# Designing a minibinder around a loop phenylalanine

A phenylalanine sits in a loop of our target, a response regulator receiver protein from Desulfotignum, offering its aromatic ring to a helical minibinder of 79 residues.

Target sequence: MGLKILLVDDEQEFVETLSERLQMRDMDTHAVFDGKTALAQVQSHPPQVLIIDLKMPGMDGIQVLQQVKQTHPFIQVIVLTGHGSEKDRKTCMDLGAYAYFQKPVDIDQLNTAIRQSHEKTLTDPRDSMGFGRPVDKGFYQP

Starting binder sequence: MTPVEYKRRAVRRAARKGRSYPEAAALWYLVLELIHEGDKKGAREEIEKLKEVFKKLKKEGEKMNFDLIIKTLEELANQ

In silico complex, binder last:
């Protein structure tokens, strides 16, 4: 069964195209176009991975990230933005984003990040042997 | 295997490994799947187990808003 992905970006044609490309990679994607709708969708139909843009009219992506991690901490959040500063990246990572990408993004790299972010919430068989492997909260850039 | 059965297996695996964070995550996803399938009673039962794992996470120093997470799940399970 494919991973449930919520895409949030006010650039509708871009996010619909990205959604189609992820669906071709066996993901169950849904796209919304503003932060308020995204939060409503998270509450009613929580995804496993949330992909958000930062610069949106009204509620920006940092606000969405913060609220989602406060109430739904097991949802993995990946930031994908065309406009962002190093300060924005640091803020997002400190708030618990799994990864931060600038547009344009390689679809295979994004697919890998999505799948790896979900693996963070699962038991790794090697972890049961006392191996402590910190989950990477690193910046991933194409 | 049904989605619920798959997620129950994930919960059992996480519980056997003794790591509270993965166990809490697995239970959280199981609750959501039970709600999705309309099994409200099953969801409420698993929410109680999640509360117990949250007590462990709190003692381990995890800084989640545990009460809000549980409230959100209970609201979904009672709709």
């Amino acid at each position: 069964m494919g991973l449930k992905i919520l895409l949030v970006d006010d650039e509708q044609e871009f996010v619909e195209t990205l959604s189609e490309r992820l669906q071709m990679r066996d993901m169950d994607t849904h796209a919304v176009f503003d932060g308020k709708t995204a939060l409503a969708q998270v509450q009613s139909h929580p995804p496993q991975v949330l992909i958000i843009d930062l610069k949106m009219p009204g509620m920006d992506g940092i606000q969405v990230l913060q609220q989602v991690k406060q109430t739904h901490p097991f949802i993995q959040v990946i930031v994908l933005t065309g406009h962002g500063s190093e300060k924005d990246r640091k803020t997002c990572m400190d708030l618990g984003a799994y990864a931060y990408f600038q547009k344009p993004v390689d679809i295979d790299q994004l697919n890998t990040a999505i799948r790896q972010s979900h693996e963070k919430t699962l038991t790794d068989p090697r972890d049961s042997m006392g191996f402590g492997r910190p989950v990477d909260k690193g910046f991933y850039q194409p | 295997m049904t989605p619920v059965e798959y997620k129950r297996r994930a919960v059992r695996r996480a519980a056997r490994k003794g790591r509270s964070y993965p166990e809490a995550a697995a239970l959280w996803y199981l609750v959501l799947e039970l709600i999705h399938e309309g099994d409200k009673k099953g969801a409420r039962e698993e929410i109680e187990k999640l509360k117990e794992v949250f007590k462990k996470l709190k003692k381990e120093g995890e800084k989640m808003n545990f009460d809000l997470i549980i409230k959100t799940l209970e609201e979904l399970a009672n709709q």

That ring is the target's Phe74, and the binder begins with Tyr21, Ala24, Ala25, Trp28, Tyr29, Phe54 and Met64 gathered around it. All structures and binding effects here come from computation, not laboratory measurement.

Each design is made from, and compared with, the best design so far. Edited residues always belong to the binder, and the residues they contact belong to the target.

## Lys17 to Gln and Glu75 to Lys

Problem: What happens when helix 1 loses a positive charge and helix 4 gains one?

Solution: Predicted binding is essentially unchanged, so we keep the starting design. Lys17 only grazes Ser128, and Gln17 only grazes Thr123 and Asp124. Position 75 has no lasting contact either way. Both probably lie too far out to matter much.

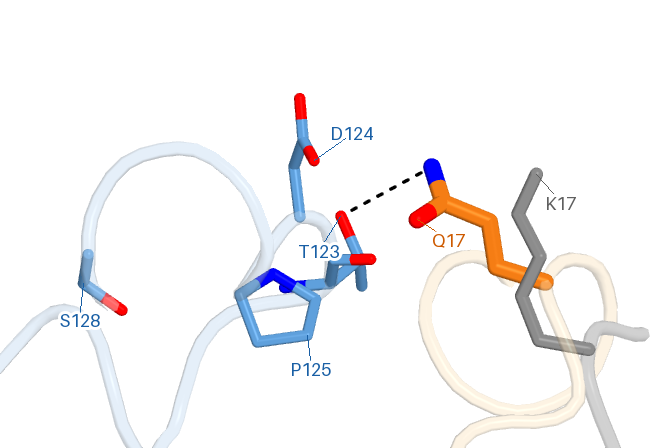
Lys17 to Gln near Thr123, Asp124 and Ser128, with the old side chain gray, the new one orange and target residues blue. The close-ups each come from a single predicted structure, whose polar contacts are dashed; the text follows the consensus of the predictions, so the two can differ.

## Asn65 to Ser

Problem: Does a shorter polar side chain suit this binder loop?

Solution: The edit is predicted to be harmful. Asn65 merely brushes Gln70, yet with serine the binder finds no reliable placement. So light a contact does not explain the loss.

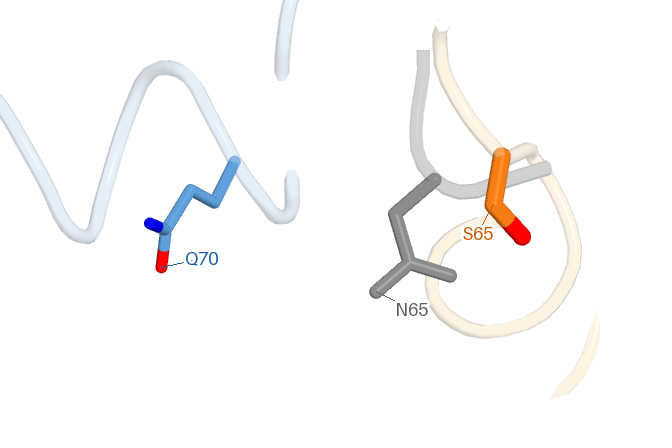
Asn65 to Ser near Gln70, with the variant overlaid on the earlier pose.

## Lys7 to Tyr

Problem: What does an aromatic ring do in place of this helix 1 lysine?

Solution: The modelled interaction gets much stronger, and this becomes the best design so far. Lys7 has no stable partner, whereas Tyr7 packs against Met1, His118 and Leu122 and hydrogen-bonds to Gln48 and His118. The binder shifts, bringing its Tyr6 against Met1 and Leu122 and its Pro22 against Leu122. Tyrosine plausibly suits this mixed patch by offering both a nonpolar ring and a polar tip.

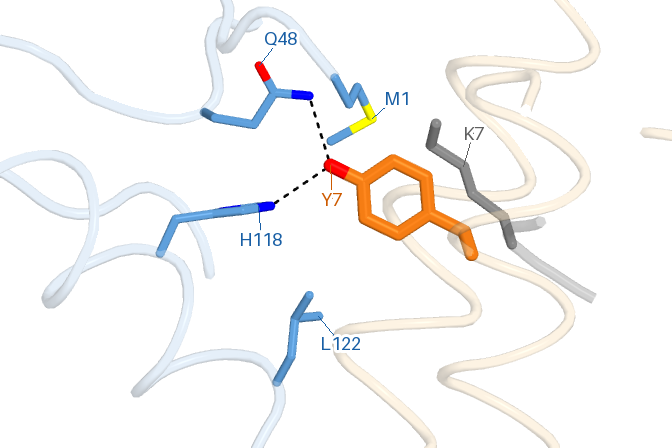
Lys7 to Tyr with Met1, Gln48, His118 and Leu122.

## Phe54 to Ala and Leu76 to Ile

Problem: How does the binder take losing a helix 3 ring while a helix 4 branch moves?

Solution: It comes out far behind in the prediction. Phe54 rests against Phe74, a contact that Ala54 lacks and the binder's Ala24 also loses. Ile76 gives up leucine's faint touch on Gln43, Ser44 and Pro46. Thinner packing around Phe74 is a likely cause, though the edits are not separated.

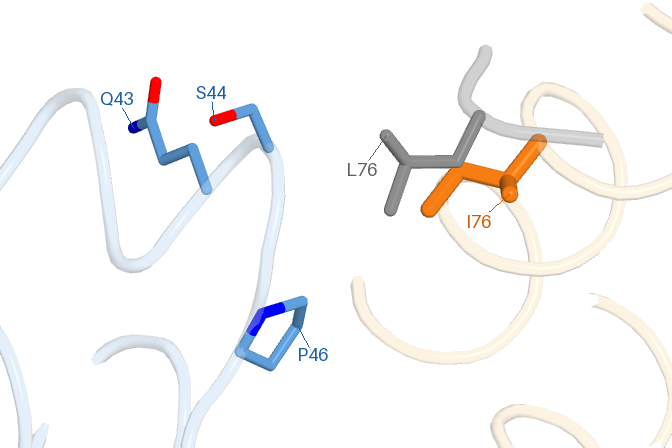
Leu76 to Ile beside Gln43, Ser44 and Pro46.

## Tyr7 to Phe and Ala25 to Asp

Problem: What follows from removing a hydroxyl in helix 1 and adding an acid in helix 2?

Solution: Predicted binding is sharply reduced, and no dependable pose emerges. Phenylalanine cannot make Tyr7's hydrogen bonds, while aspartate puts a charge where Ala25 fits against Phe74 and Thr121. Either could be responsible.

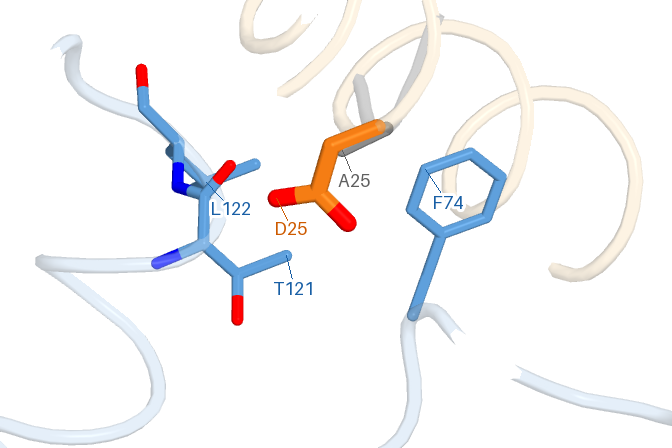
Ala25 to Asp near Phe74, Thr121 and Leu122, with the variant overlaid on the earlier pose.

## Tyr7 to Pro

Problem: Can proline's ring stand in for tyrosine's in helix 1?

Solution: This edit is predicted to weaken binding greatly. The binder no longer settles convincingly on the target. Proline lacks the reach and the hydroxyl with which tyrosine engages Gln48 and His118, and it may also distort the helix.

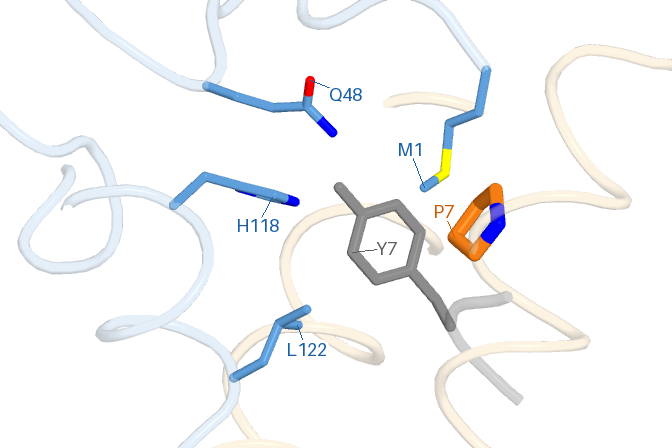
Tyr7 to Pro with Met1, Gln48, His118 and Leu122.

## Ala24 to Asn

Problem: How does a small amide fare here in helix 2?

Solution: The modelled interaction gets weaker. Asn24 still lies against Phe74, but the binder's Trp28 loses Pro46, and its Arg19 trades a salt bridge with Asp124 for contacts with Pro125 and the backbone of Thr123. A side chain larger than alanine may nudge the surrounding interface out of place.

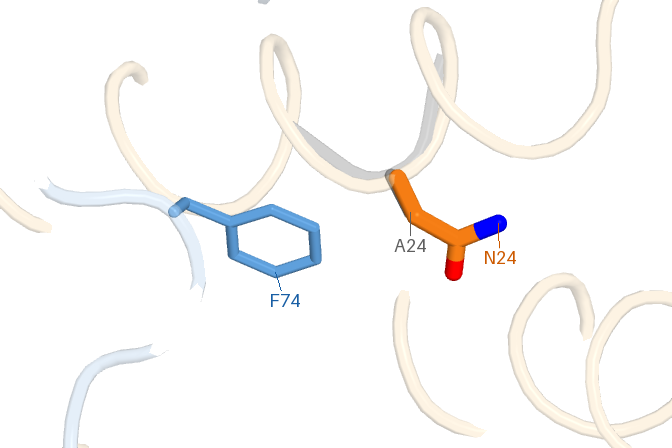
Ala24 to Asn beside Phe74.

## Ala26 to Val and Glu75 to Asp

Problem: What about more bulk in helix 2 with a shorter acid in helix 4?

Solution: The pair is predicted to be very harmful. Val26 presses on Leu122, which alanine hardly reaches, and position 75 remains unengaged. However, the binder's Pro22 loses Leu122, Ala24 loses Phe74 and Trp28 loses His72. Valine may wedge the surfaces apart, though aspartate, a poor helix former, could contribute.

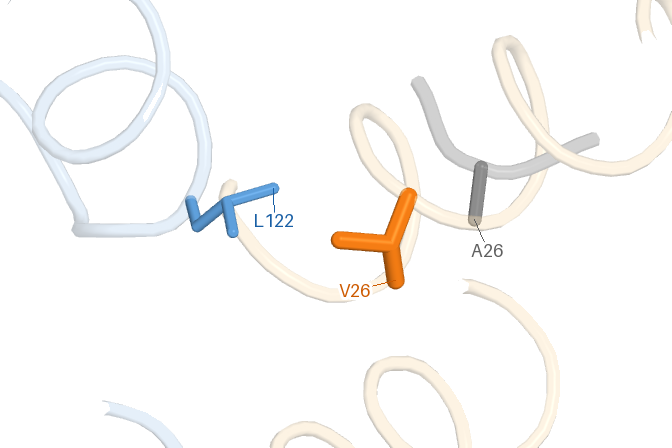
Ala26 to Val beside Leu122.

## Tyr7 to Lys and Arg19 to Ile

Problem: What if lysine returns to helix 1 while a loop arginine turns nonpolar?

Solution: Predicted binding is greatly reduced. Lys7 holds none of tyrosine's contacts. Arg19 forms salt bridges with Asp124 and Asp127, despite the like charge of the target's nearby Arg126, whereas Ile19 finds no partner. Undoing the tyrosine gain probably explains much of the drop, leaving arginine's share unknown.

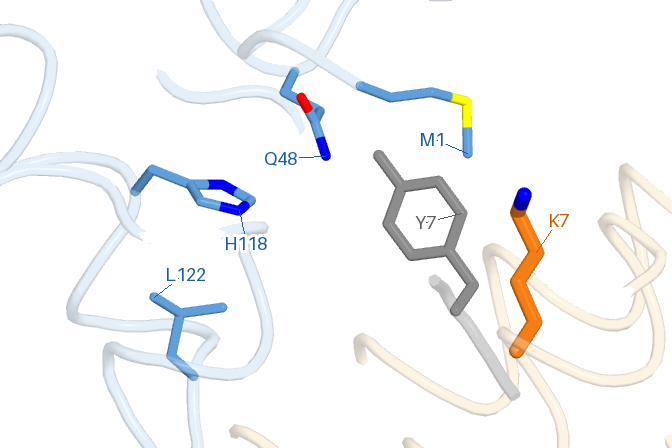
Tyr7 to Lys with Met1, Gln48, His118 and Leu122.

## Pro22 to Ile

Problem: How does a branched side chain compare with proline early in helix 2?

Solution: The edit is predicted to be harmless but no real gain, so proline stays. Ile22 keeps the packing on Leu122 and Thr123 and adds Pro125. Elsewhere, the binder's Tyr29 gains packing on Phe74, while Ala24 loses it and Ala25 loses Thr121. The changes seem to cancel.

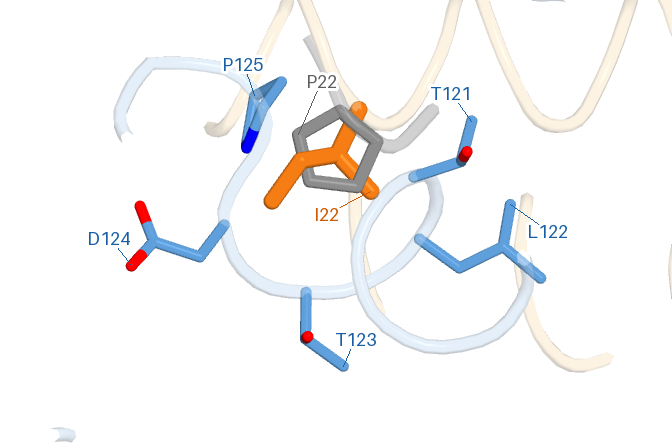
Pro22 to Ile with Leu122, Thr123 and Pro125.

## Glu33 to Asp and Leu76 to Ile

Problem: What do two conservative swaps, in helices 2 and 4, add up to?

Solution: The design comes out behind in the prediction. Glu33 forms a salt bridge with Lys4, which the shorter Asp33 apparently cannot reach. Ile76 now packs against Pro46, which leucine only skims. The lost charge pair is a reasonable suspect, but neither edit is tested alone.

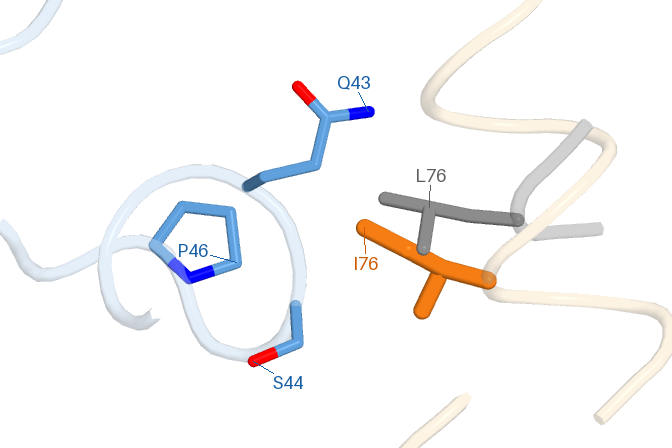
Leu76 to Ile near Gln43, Ser44 and Pro46.

## Tyr7 to Ser and Pro22 to Ile

Problem: What happens with a small hydroxyl side chain in helix 1 and isoleucine in helix 2?

Solution: The modelled interaction gets far weaker, with no trustworthy pose. Since Ile22 alone is tolerated, the evidence points to Ser7. A hydroxyl without the ring presumably cannot cover Met1 and Leu122 or reach Gln48 and His118.

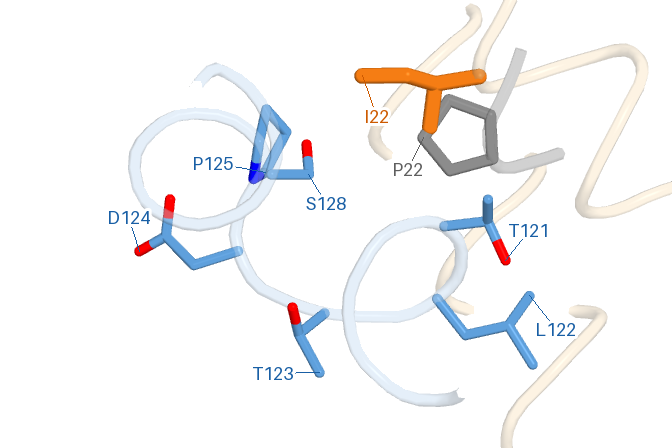
Pro22 to Ile beside Leu122, Thr123 and Pro125.

## Tyr29 to Phe and Thr72 to Gln

Problem: What comes of removing a helix 2 hydroxyl and lengthening a polar side chain in helix 4?

Solution: Predicted binding is improved, and both edits pass into the best design so far. Phe29 gives up tyrosine's hydrogen bonds to the backbone of Gln48 and Phe74, but keeps packing on Gln48 and His118 and adds Phe74. Gln72 hydrogen-bonds to Gln43, which threonine scarcely reaches. Closer ring packing and longer polar reach could both help, so neither takes sole credit.

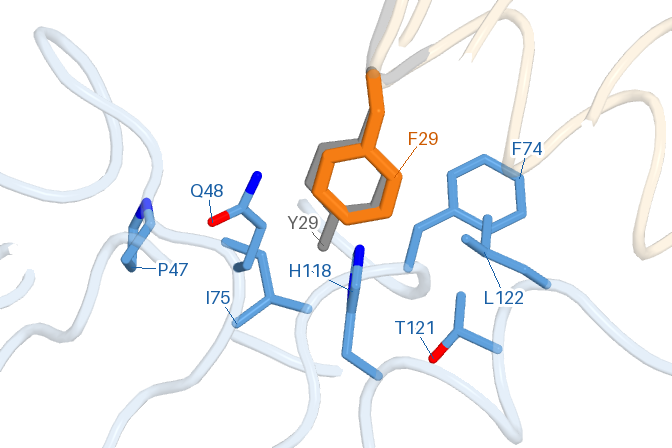
Tyr29 to Phe with Gln48, Phe74 and His118.

## Ala24 to Leu and Phe29 to Ile

Problem: How do two branched nonpolar side chains fare in helix 2?

Solution: Together they are predicted to weaken binding severely. Leu24 still meets Phe74, but Ile29 loses that contact and only brushes Gln48 and His118. The binder's Tyr21 also leaves Phe74 for Arg126 and Met129. Crowding at 24 would echo the asparagine result, and losing the flat ring at 29 may add to it.

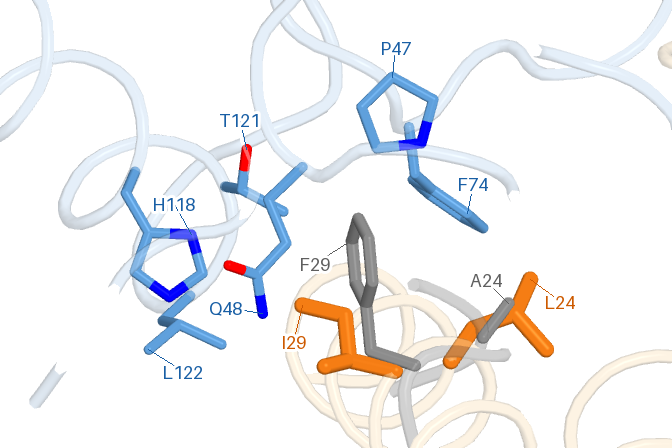
Ala24 to Leu and Phe29 to Ile around Gln48, Phe74 and His118.

## Leu32 to Phe

Problem: What does an aromatic ring do farther along helix 2?

Solution: It is predicted to be harmful. Both side chains sit against Pro46, but with Phe32 the binder's Leu76 loses the packing on Ser44 and Pro46 that it has in the best design so far. The larger ring may displace its neighbor.

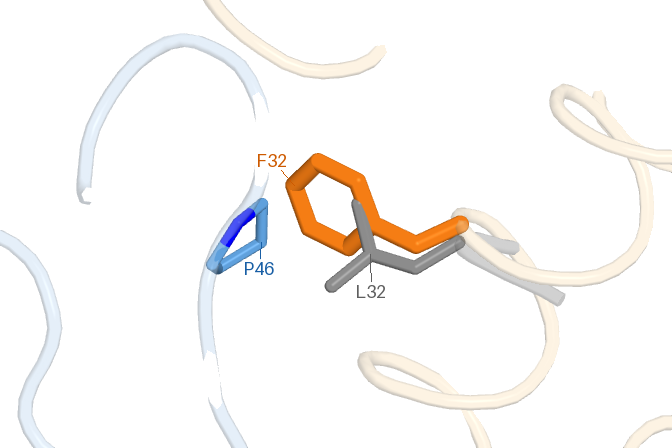
Leu32 to Phe beside Pro46.

## Phe54 to Trp and Leu76 to Gln

Problem: What follows from a bigger ring in helix 3 and an amide in helix 4?

Solution: Predicted binding is reduced. Trp54 fails to keep the Phe74 contact, and Gln76 swaps packing on Ser44 and Pro46 for a glancing touch on Gln43. The binder's Met64 also loses Phe74. Since alanine at 54 loses that ring too, fit seems to matter more than size, though both designs also alter position 76.

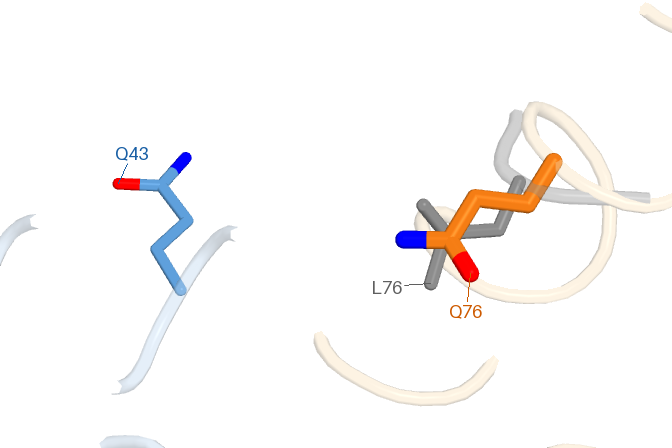
Leu76 to Gln near Gln43, with the old binder overlaid on the new pose.

## Ile69 to Asp and Glu75 to Asp

Problem: How does helix 4 respond to two aspartates?

Solution: The modelled interaction gets weaker. Ile69 packs against Pro73, whereas Asp69 only skims Thr71, His72 and Pro73. Asp75 loses glutamate's slight touch on Gln43. The binder's Gln72 gains hydrogen bonds to the target backbone, but its Trp28 loses Ile75 and its Met64 loses Phe74. A charge probably suits the proline surface poorly, and both aspartates may loosen the helix.

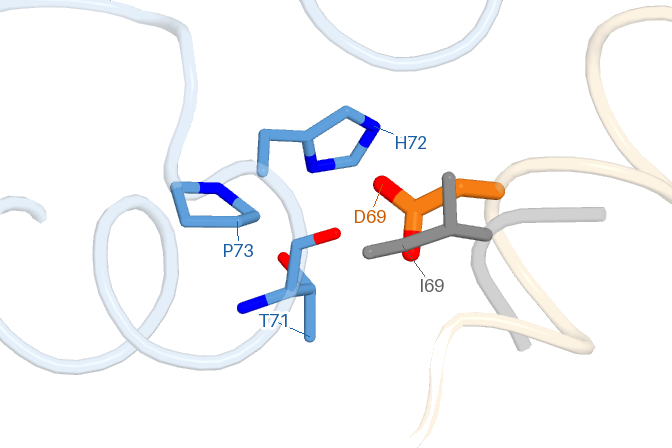
Ile69 to Asp beside Thr71, His72 and Pro73.

## What this target wants from a binder

The best design overall carries Lys7 to Tyr, Tyr29 to Phe and Thr72 to Gln. It comes out far ahead of the start in the prediction, with a confidently modelled interface.

Final binder sequence: MTPVEYYRRAVRRAARKGRSYPEAAALWFLVLELIHEGDKKGAREEIEKLKEVFKKLKKEGEKMNFDLIIKQLEELANQ

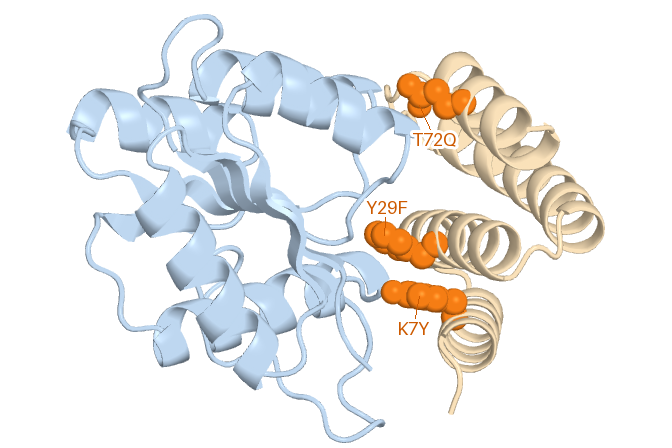
The final complex, with the target pale blue, the binder pale orange and side chains that differ from the start as orange spheres.

The predictions most clearly favor tyrosine at binder position 7, packing on the target's Met1, His118 and Leu122 while hydrogen-bonding to Gln48 and His118. Around the target's Phe74, they favor a close-fitting shell: aromatic Tyr21, Trp28, Phe29 and Phe54, flexible Met64, and small alanines at 24 and 25.

At the edges, the favored binder sets Leu32 and Leu76 against the target's Pro46 and Ile69 against Pro73. Long polar side chains complete it, with Arg19 reaching the target's Asp124 and Asp127, Glu33 reaching Lys4, and Gln72 reaching Gln43. Many of these preferences rest on paired edits or on contacts alone.

The predictions argue against replacing the binder's Tyr7, shortening Asn65 to serine or adding bulk at 24 or 32. More tentatively, they disfavor valine at 26 and aspartate at 25, 33 or 69. Here, a new contact often comes at the price of others nearby.